# A nanobody against a Cellulomonas EFTu-like domain

The target is a translation elongation factor EFTu-like domain-containing protein from Cellulomonas.

Target sequence: MGLFSRRTVDLQPQQPFTFVVEDLFTITAVGHVLTGRVTSGVMTRGQSAELRLPGGARPVTIRRIESRRRKQEQVLAGAEAGVVLDGFGSDDVPTKPGGDHRVIDSAALRGVELIGH

Starting nanobody, numbered sequentially along the chain: QVQLVESGGGLVRPGGSLRLSCAASGSIYGIMNAGWYRQAPGKQRELVARIYSDGDTKYADSVKGRFTISRDNAKNAVYLQMNSLKPEDTAVYYCNAKIYDGVFGPYWGQGTQVTVSS

Structure prediction before any mutation:
């Protein structure tokens, strides 16, 4: 037990974390949402992190965290979440050929790590 | 209020087929990705199939070649076509969907029973 007691009332100091991406979708009012799971540590809104994209790692900042249908300041290991990142915009969304145009390639992001230090 | 409703379960002989449906109701922007899980008595819930936002799919090894997941975005629905059913496929099947409806979150259906028996 104990995990409930650490959700919103007992904020942790900023800590290292790993978040593994599962999927990407774009919502007009929100932006690009990366969904996945925190596999270690504590992910905090506003924390600096590194997104390890296939083309190279890049610095990002966690702008928004949503988990269990609520906006969160922190998410602990084991939790699923959606994140919006400053430093990851439309030009960073992977694409692939789809006929005579390009389409989103969210599979290129599956398994990508977001690492906070 | 978003609800996921499963249907299409039932009793079927080995070798038969069933088609499960999962429909999202309420005001949503859409189903982002979704999947089917199953739980047999005394066992942990396990992934059966998942379909992602780009249409990519993932299957448990035990169902590859027999089950097909698909989606119909216009109906906010996800389907599981189950062919060549075996007694070991007997379980309660649950729909899971990642949905945005003003906030992001997963939703689960209440489950539909599938029984494969002679």
């Amino acid at each position: 037990m104990g995990l409930f007691s650490r959700r919103t009332v007992d904020l942790q100091p900023q800590q290292p974390f790993t978040f593994v991406v599962e999927d990407l979708f774009t919502i007009t009012a929100v932006g690009h949402v990366l969904t996945g799971r925190v596999t270690s540590g504590v992910m905090t809104r506003g924390q600096s992190a590194e997104l390890r994209l296939p083309g190279g790692a890049r610095p990002v900042t966690i702008r928004r965290i949503e988990s269990r249908r609520r906006k969160q300041e922190q998410v602990l290991a084991g939790a699923e979440a959606g994140v919006v990142l400053d430093g990851f915009g439309s030009d960073d969304v992977p694409t692939k050929p789809g006929g005579d145009h390009r389409v989103i390639d969210s599979a290129a992001l599956r398994g990508v790590e977001l690492i906070g230090h | 209020q978003v609800q996921l409703v499963e249907s299409g379960g039932g009793l079927v002989r080995p070798g038969g087929s069933l088609r499960l449906s999962c429909a999202a109701s309420g005001s949503i922007y859409g189903i982002m990705n979704a999947g089917w899980y199953r739980q047999a008595p005394g066992k942990q819930r396990e992934l059966v199939a998942r379909i992602y936002s780009d249409g990519d799919t993932k299957y448990a090894d035990s169902v590859k070649g027999r089950f097909t997941i698909s989606r119909d975005n216009a109906k906010n629905a996800v389907y599981l076509q189950m062919n060549s059913l075996k007694p070991e496929d007997t379980a309660v099947y649950y729909c899971n969907a990642k949905i945005y409806d003003g906030v992001f979150g997963p939703y689960w259906g209440q489950g539909t029973q599938v029984t494969v028996s002679s």

All structures and mutational effects described here come from computation, not from experiment.

## CDR3 and CDR2 across the target's strands

Round 1 makes K98Y in CDR3, which is predicted to improve binding. Lys98 forms salt bridges with the target's Glu22 and Glu80, whereas the tyrosine rests on target Phe25 and Thr35 and hydrogen-bonds to the Gly82 backbone. Nearby, binder Phe104 shifts from target Thr35 toward Val30 and Val33. Covering nonpolar surface seems worth more here than the charge pairs, and the mutant becomes the parent.

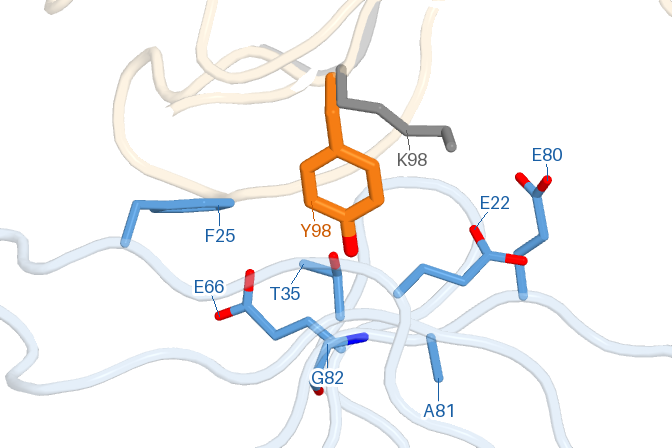
K98Y near target Glu22, Phe25, Thr35 and Glu80, with the old side chain gray, the new one orange and target residues blue. Only one of the repeated predictions is pictured each time, with dashes for its possible hydrogen bonds; the text counts only contacts that most of the models share.

In round 2, K58R in CDR2 leaves predicted binding essentially unchanged. Neither side chain makes a lasting contact with the target, so the parent keeps Lys58.

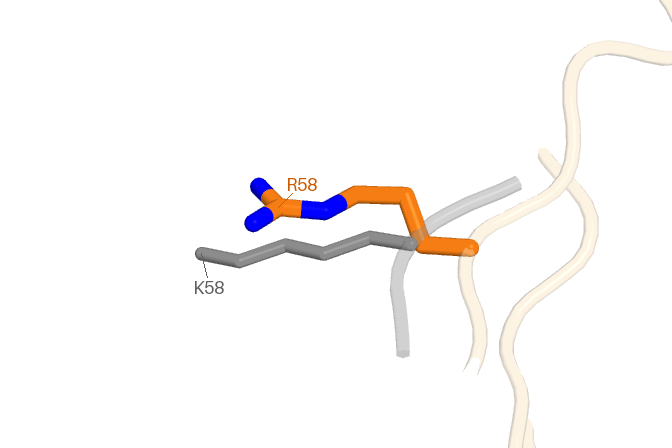
K58R, with no target residue close enough to draw.

Round 3 combines Y52T in CDR2 with F104R in CDR3, giving a far poorer predicted binder. In the parent, Tyr52 lies against target Asp23 and Arg110, while Phe104 occupies a patch that includes target Val30, Val33, Arg64 and Val84. The mutant cannot be placed reliably. Putting a charge among those valines is probably costly, but so may be losing the ring at 52.

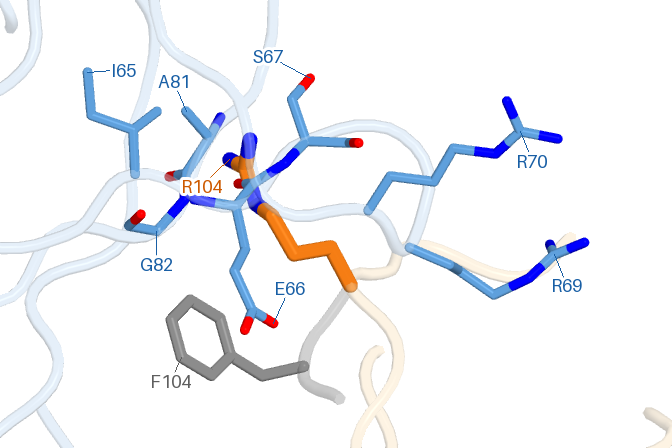
F104R laid onto the parent's pose, near target Glu66, Arg69 and Gly82.

The CDR3 pair I99V and V103N, in round 4, is predicted to improve binding greatly. Position 99 has no stable target contact either way, while 103 moves from target Arg69 to Glu66. Binder Gly102 gains a backbone hydrogen bond to target Arg64, and framework Tyr37 bonds to target Glu80. Asparagine may suit these charged surroundings, or the smaller Val99 may reseat the loop. Both are carried forward.

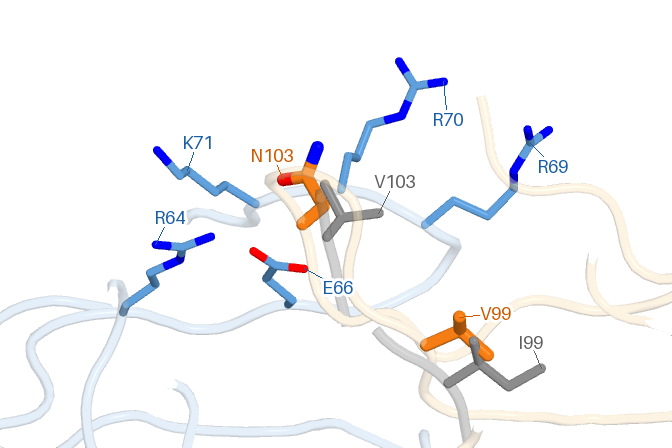
V103N and I99V, with target Arg64, Glu66 and Arg69.

## The polar surface opposite CDR2

Round 5 tries R50Y, and the result is a much poorer predicted binder. Arg50 forms a salt bridge with target Glu80; the tyrosine hydrogen-bonds to target Asp23 instead. The bonds from binder Tyr37 to Glu80 and from binder Pro106 to the target's Arg69 backbone also disappear. This acidic patch appears to need the positive charge, so Arg50 stays.

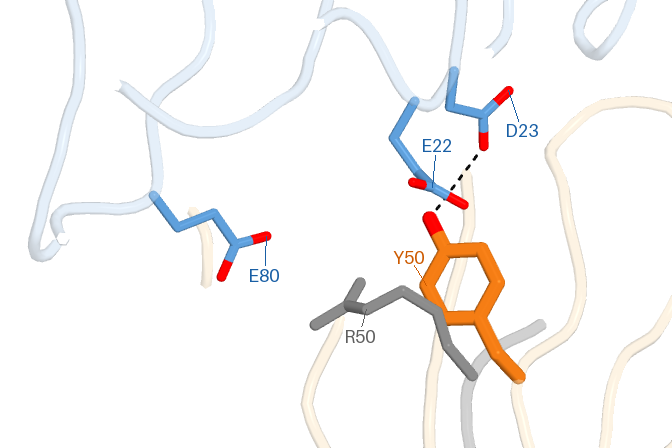
R50Y beside target Glu22, Asp23 and Glu80.

Y52E and Y107H, paired in round 6, are predicted to impair binding severely. The parent's Tyr52 covers target Asp23 and Arg110, and its Tyr107, in CDR3, leans on target Arg69. No trustworthy arrangement emerges for the mutant. Repulsion between Glu52 and Asp23 is plausible, though the two mutations cannot be separated.

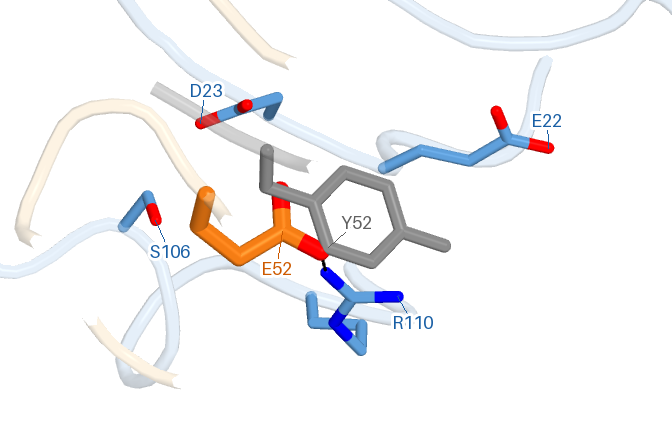
Y52E among target Glu22, Asp23, Ser106 and Arg110.

With D54N and N103A, round 7 yields a poorer predicted binder. Asp54 hydrogen-bonds to target Ser106 and pairs with Arg110, but the neutral asparagine only grazes them. Ala103 likewise gives up most of Asn103's contact with target Glu66. Either loss could account for the decline, and the parent stands.

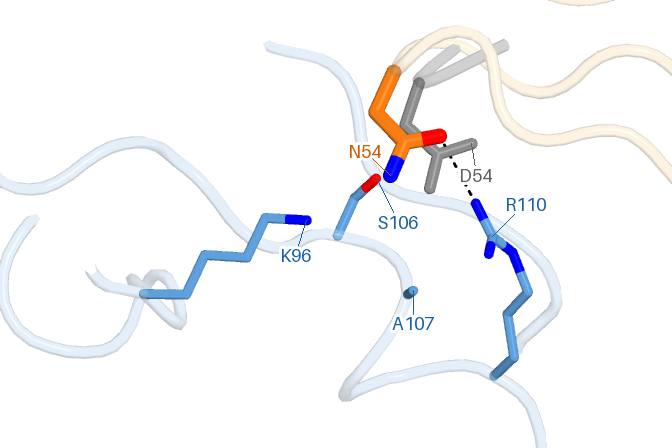
D54N near target Lys96, Ser106 and Arg110.

## CDR3 from Phe25 to Arg69

Round 8 introduces Y98S and F104K, and predicted binding is badly impaired. The parent's Tyr98 covers target Phe25, Thr35 and Ala81, and its Phe104 sits among target Ile27, Val30, Val33 and Val84. With both rings gone, the binding mode is uncertain. A short polar side chain and a charged one are presumably poor substitutes on this largely nonpolar surface.

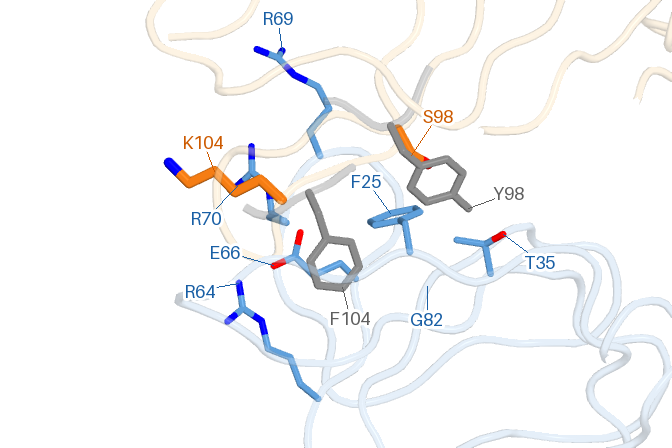
F104K and Y98S laid onto the parent's pose, with target Phe25, Thr35, Arg64 and Glu66.

P106N alone, in round 9, makes a far poorer predicted binder. Pro106 rests against target Ser67 and shares a main-chain hydrogen bond with Arg69, whereas asparagine only brushes target Arg69 and Glu80. Proline restricts backbone rotation, so it probably holds this end of CDR3 in a shape that fits the target. The parent retains it.

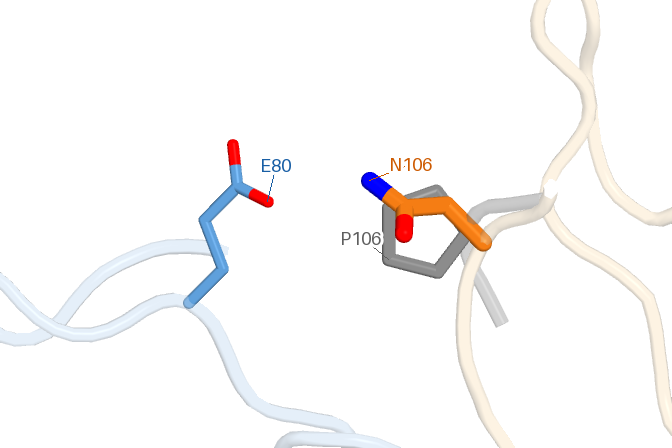
P106N near target Glu80, with the parent laid onto the new pose.

Round 10 couples N103V with P106D and is predicted to impair binding heavily. Val103 keeps little of the asparagine's contact with target Glu66. Asp106 loses the proline's contacts and brings a negative charge close to target Glu80. That fits a need for proline, although the reversion at 103 may contribute.

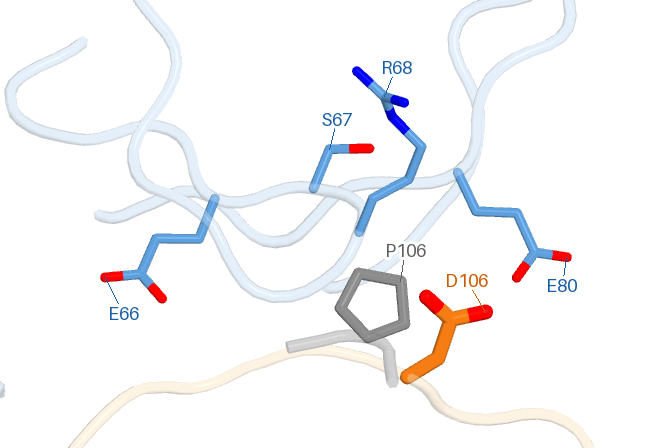
P106D with target Glu66, Ser67, Arg68 and Glu80.

## The tips of CDR2 and CDR3

In round 11, R50H with S53L gives a much poorer predicted binder. The parent uses Arg50 to pair with target Glu80, and Ser53 to hydrogen-bond with target Asp23, Ser106 and the Leu24 backbone. The mutant has no dependable placement. Histidine is shorter than arginine and mostly neutral, and leucine has no hydroxyl, so either could undo these polar links.

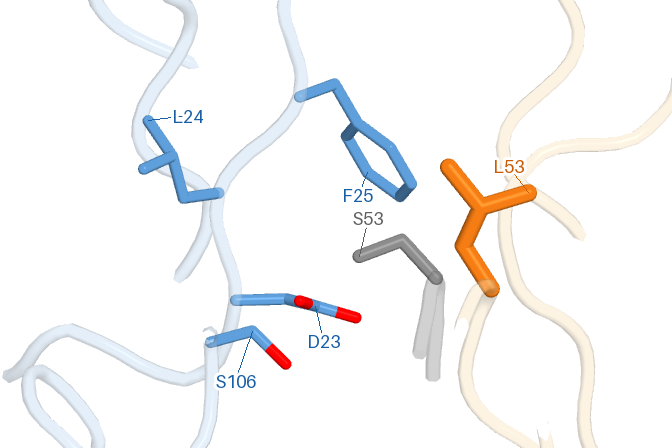
S53L against target Asp23, Leu24, Phe25 and Ser106.

Round 12 brings D54E and G102L, producing a better predicted binder. Position 54 trades its salt bridge to target Arg110 for one to Lys96, and bonds to the Ser106 backbone, despite lying near the like-charged Asp105. Leu102 keeps the glycine's backbone bond to target Arg64. Elsewhere, binder Asn96 gains a hydrogen bond to target Glu80, and binder Tyr100 one to the target's Thr28 backbone. Credit cannot be assigned from this pair, and both mutations enter the parent.

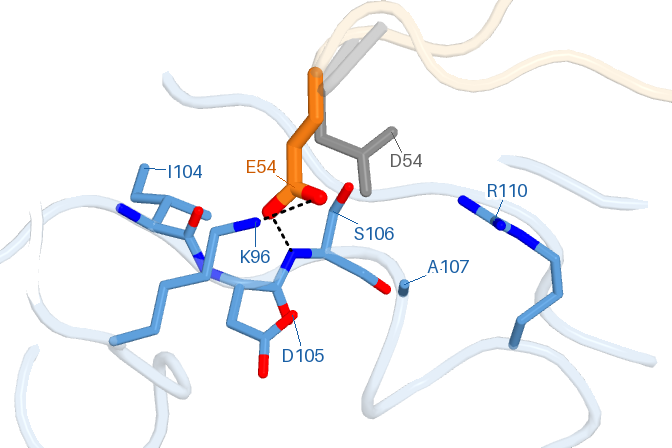
D54E with target Lys96, Asp105, Ser106 and Arg110.

S53P and F104W, in round 13, are predicted to impair binding drastically. Ser53 bonds to target Asp23 through both backbone and side chain, and proline has neither the amide hydrogen nor the hydroxyl. Tryptophan may also be too large for Phe104's place among target Val30, Val33 and Val84. These remain inferences, since the mutant's position is unresolved.

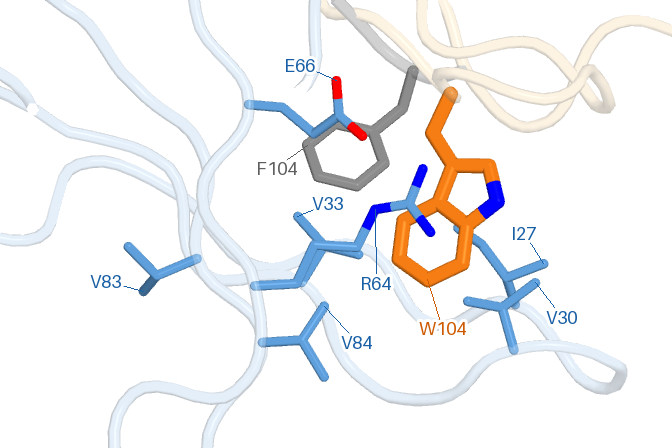
F104W among target Ile27, Val30, Val33 and Val84.

Round 14 makes E54D and D101G, with no appreciable change in predicted binding. Asp54 returns to target Arg110 in place of Lys96, and position 101 only skims target Ile27 and Val30 with either residue. Each acid at 54 finds a basic partner, which may explain the tie. The parent is kept.

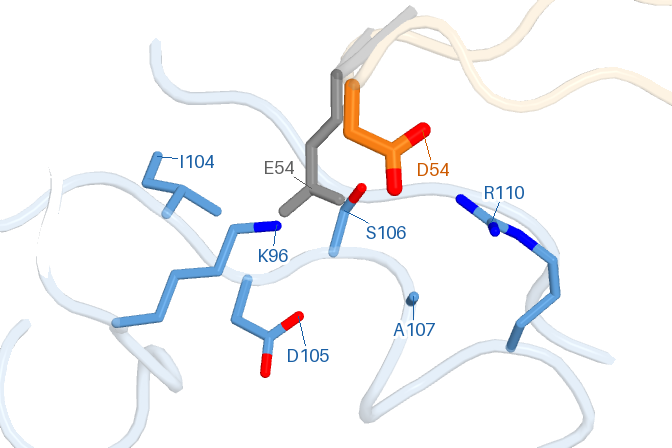
E54D near target Lys96, Asp105 and Arg110.

A far poorer predicted binder comes from S53R and L102V in round 15. Arg53 loses the serine's bonds to target Asp23 and Leu24 and makes only glancing contact with target Phe25, Ile104 and Ser106. Val102 keeps the backbone bond to target Arg64 and adds contact with Val30. The contacts point toward 53, where arginine may not fit, but neither mutation is tested alone.

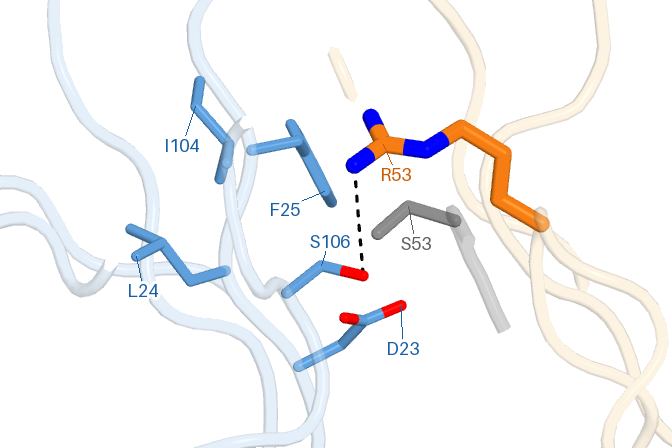
S53R with target Asp23, Leu24, Phe25 and Ile104.

## The CDR3 side chains and backbone

Round 16 tests Y98F with F104I, a pair predicted to impair binding. Phe98 lacks the tyrosine's hydrogen bond to the target's Ala81 backbone and slides from Phe25 toward Glu80. Ile104 still touches target Ile27 and Val30, but no longer reaches Val33, Gly82 or Val84. Hydrophobicity alone seems insufficient for this pair of positions, and both parent residues remain.

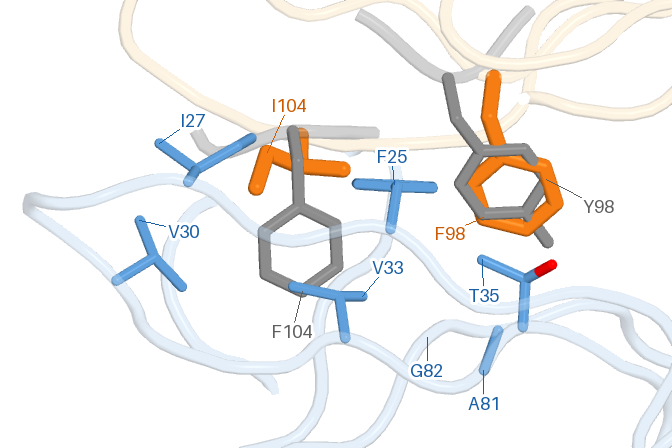
F104I and Y98F with target Phe25, Ile27, Val30, Thr35 and Ala81.

In round 17, G105Y gives a much poorer predicted binder. Gly105 makes a backbone hydrogen bond to target Glu66; tyrosine replaces it with packing against target Glu66, Arg69 and Arg70. Binder Tyr37 and Arg50 lose their hold on target Glu80, and binder Glu54 loses target Lys96. The added bulk probably displaces the nanobody, so glycine stays.

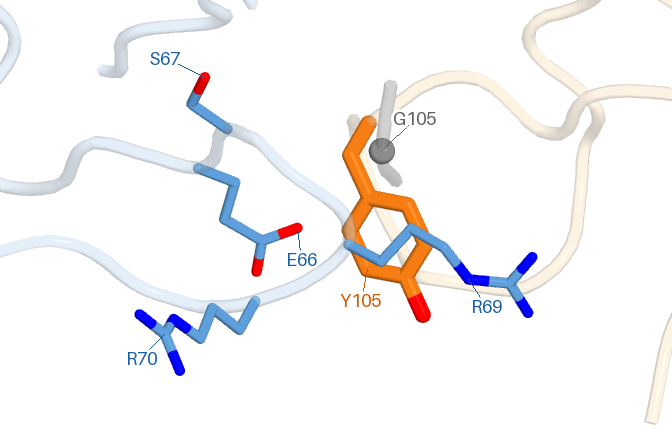
G105Y beside target Glu66, Ser67, Arg69 and Arg70.

Round 18 makes D101G by itself, and predicted binding is about the same. Both residues scarcely reach target Ile27 and Val30, and the parent keeps Asp101. This suggests that E54D was also neutral in round 14, and therefore that G102L may supply the gain in round 12, though the contacts at 102 do not show how.

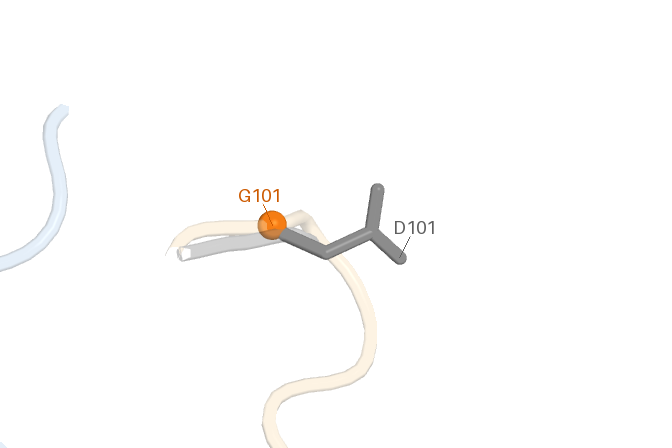
D101G, with no target residue near enough to draw.

## What the target wants

The best design is the one from round 12, carrying D54E, K98Y, I99V, G102L and V103N. It is a far better predicted binder than the starting nanobody, with a confidently modelled interface.

Final sequence: QVQLVESGGGLVRPGGSLRLSCAASGSIYGIMNAGWYRQAPGKQRELVARIYSEGDTKYADSVKGRFTISRDNAKNAVYLQMNSLKPEDTAVYYCNAYVYDLNFGPYWGQGTQVTVSS

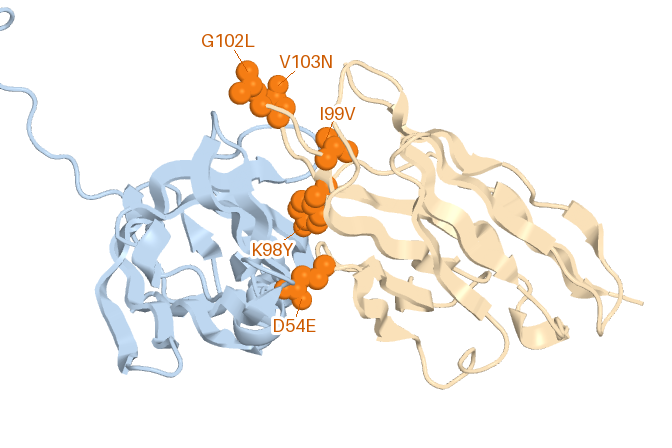
The final complex, with the target pale blue, the binder pale orange and side chains that differ from the start as orange spheres.

The predictions favor an aromatic core in CDR3: Tyr98 over target Phe25 and Thr35, and Phe104 in the patch around target Ile27, Val30, Val33 and Val84. Next to it, they favor Gly105 and Pro106, whose backbones bond to target Glu66 and Arg69. Val99 with Asn103 is preferred as a pair, and Leu102 more tentatively.

On the polar side, they favor a positive Arg50 facing target Glu80, an aromatic Tyr52 over target Asp23, a small hydrogen-bonding Ser53, and either acid at 54 to reach target Lys96 or Arg110. Binder positions 58 and 101 tolerate the changes tried.

The clearest things to avoid, by prediction, are losing the charge at 50, adding bulk at 105 and replacing the proline at 106. Every replacement at 52, 53 or 104 also fares worse, though always alongside another mutation, so the case for those residues is less direct.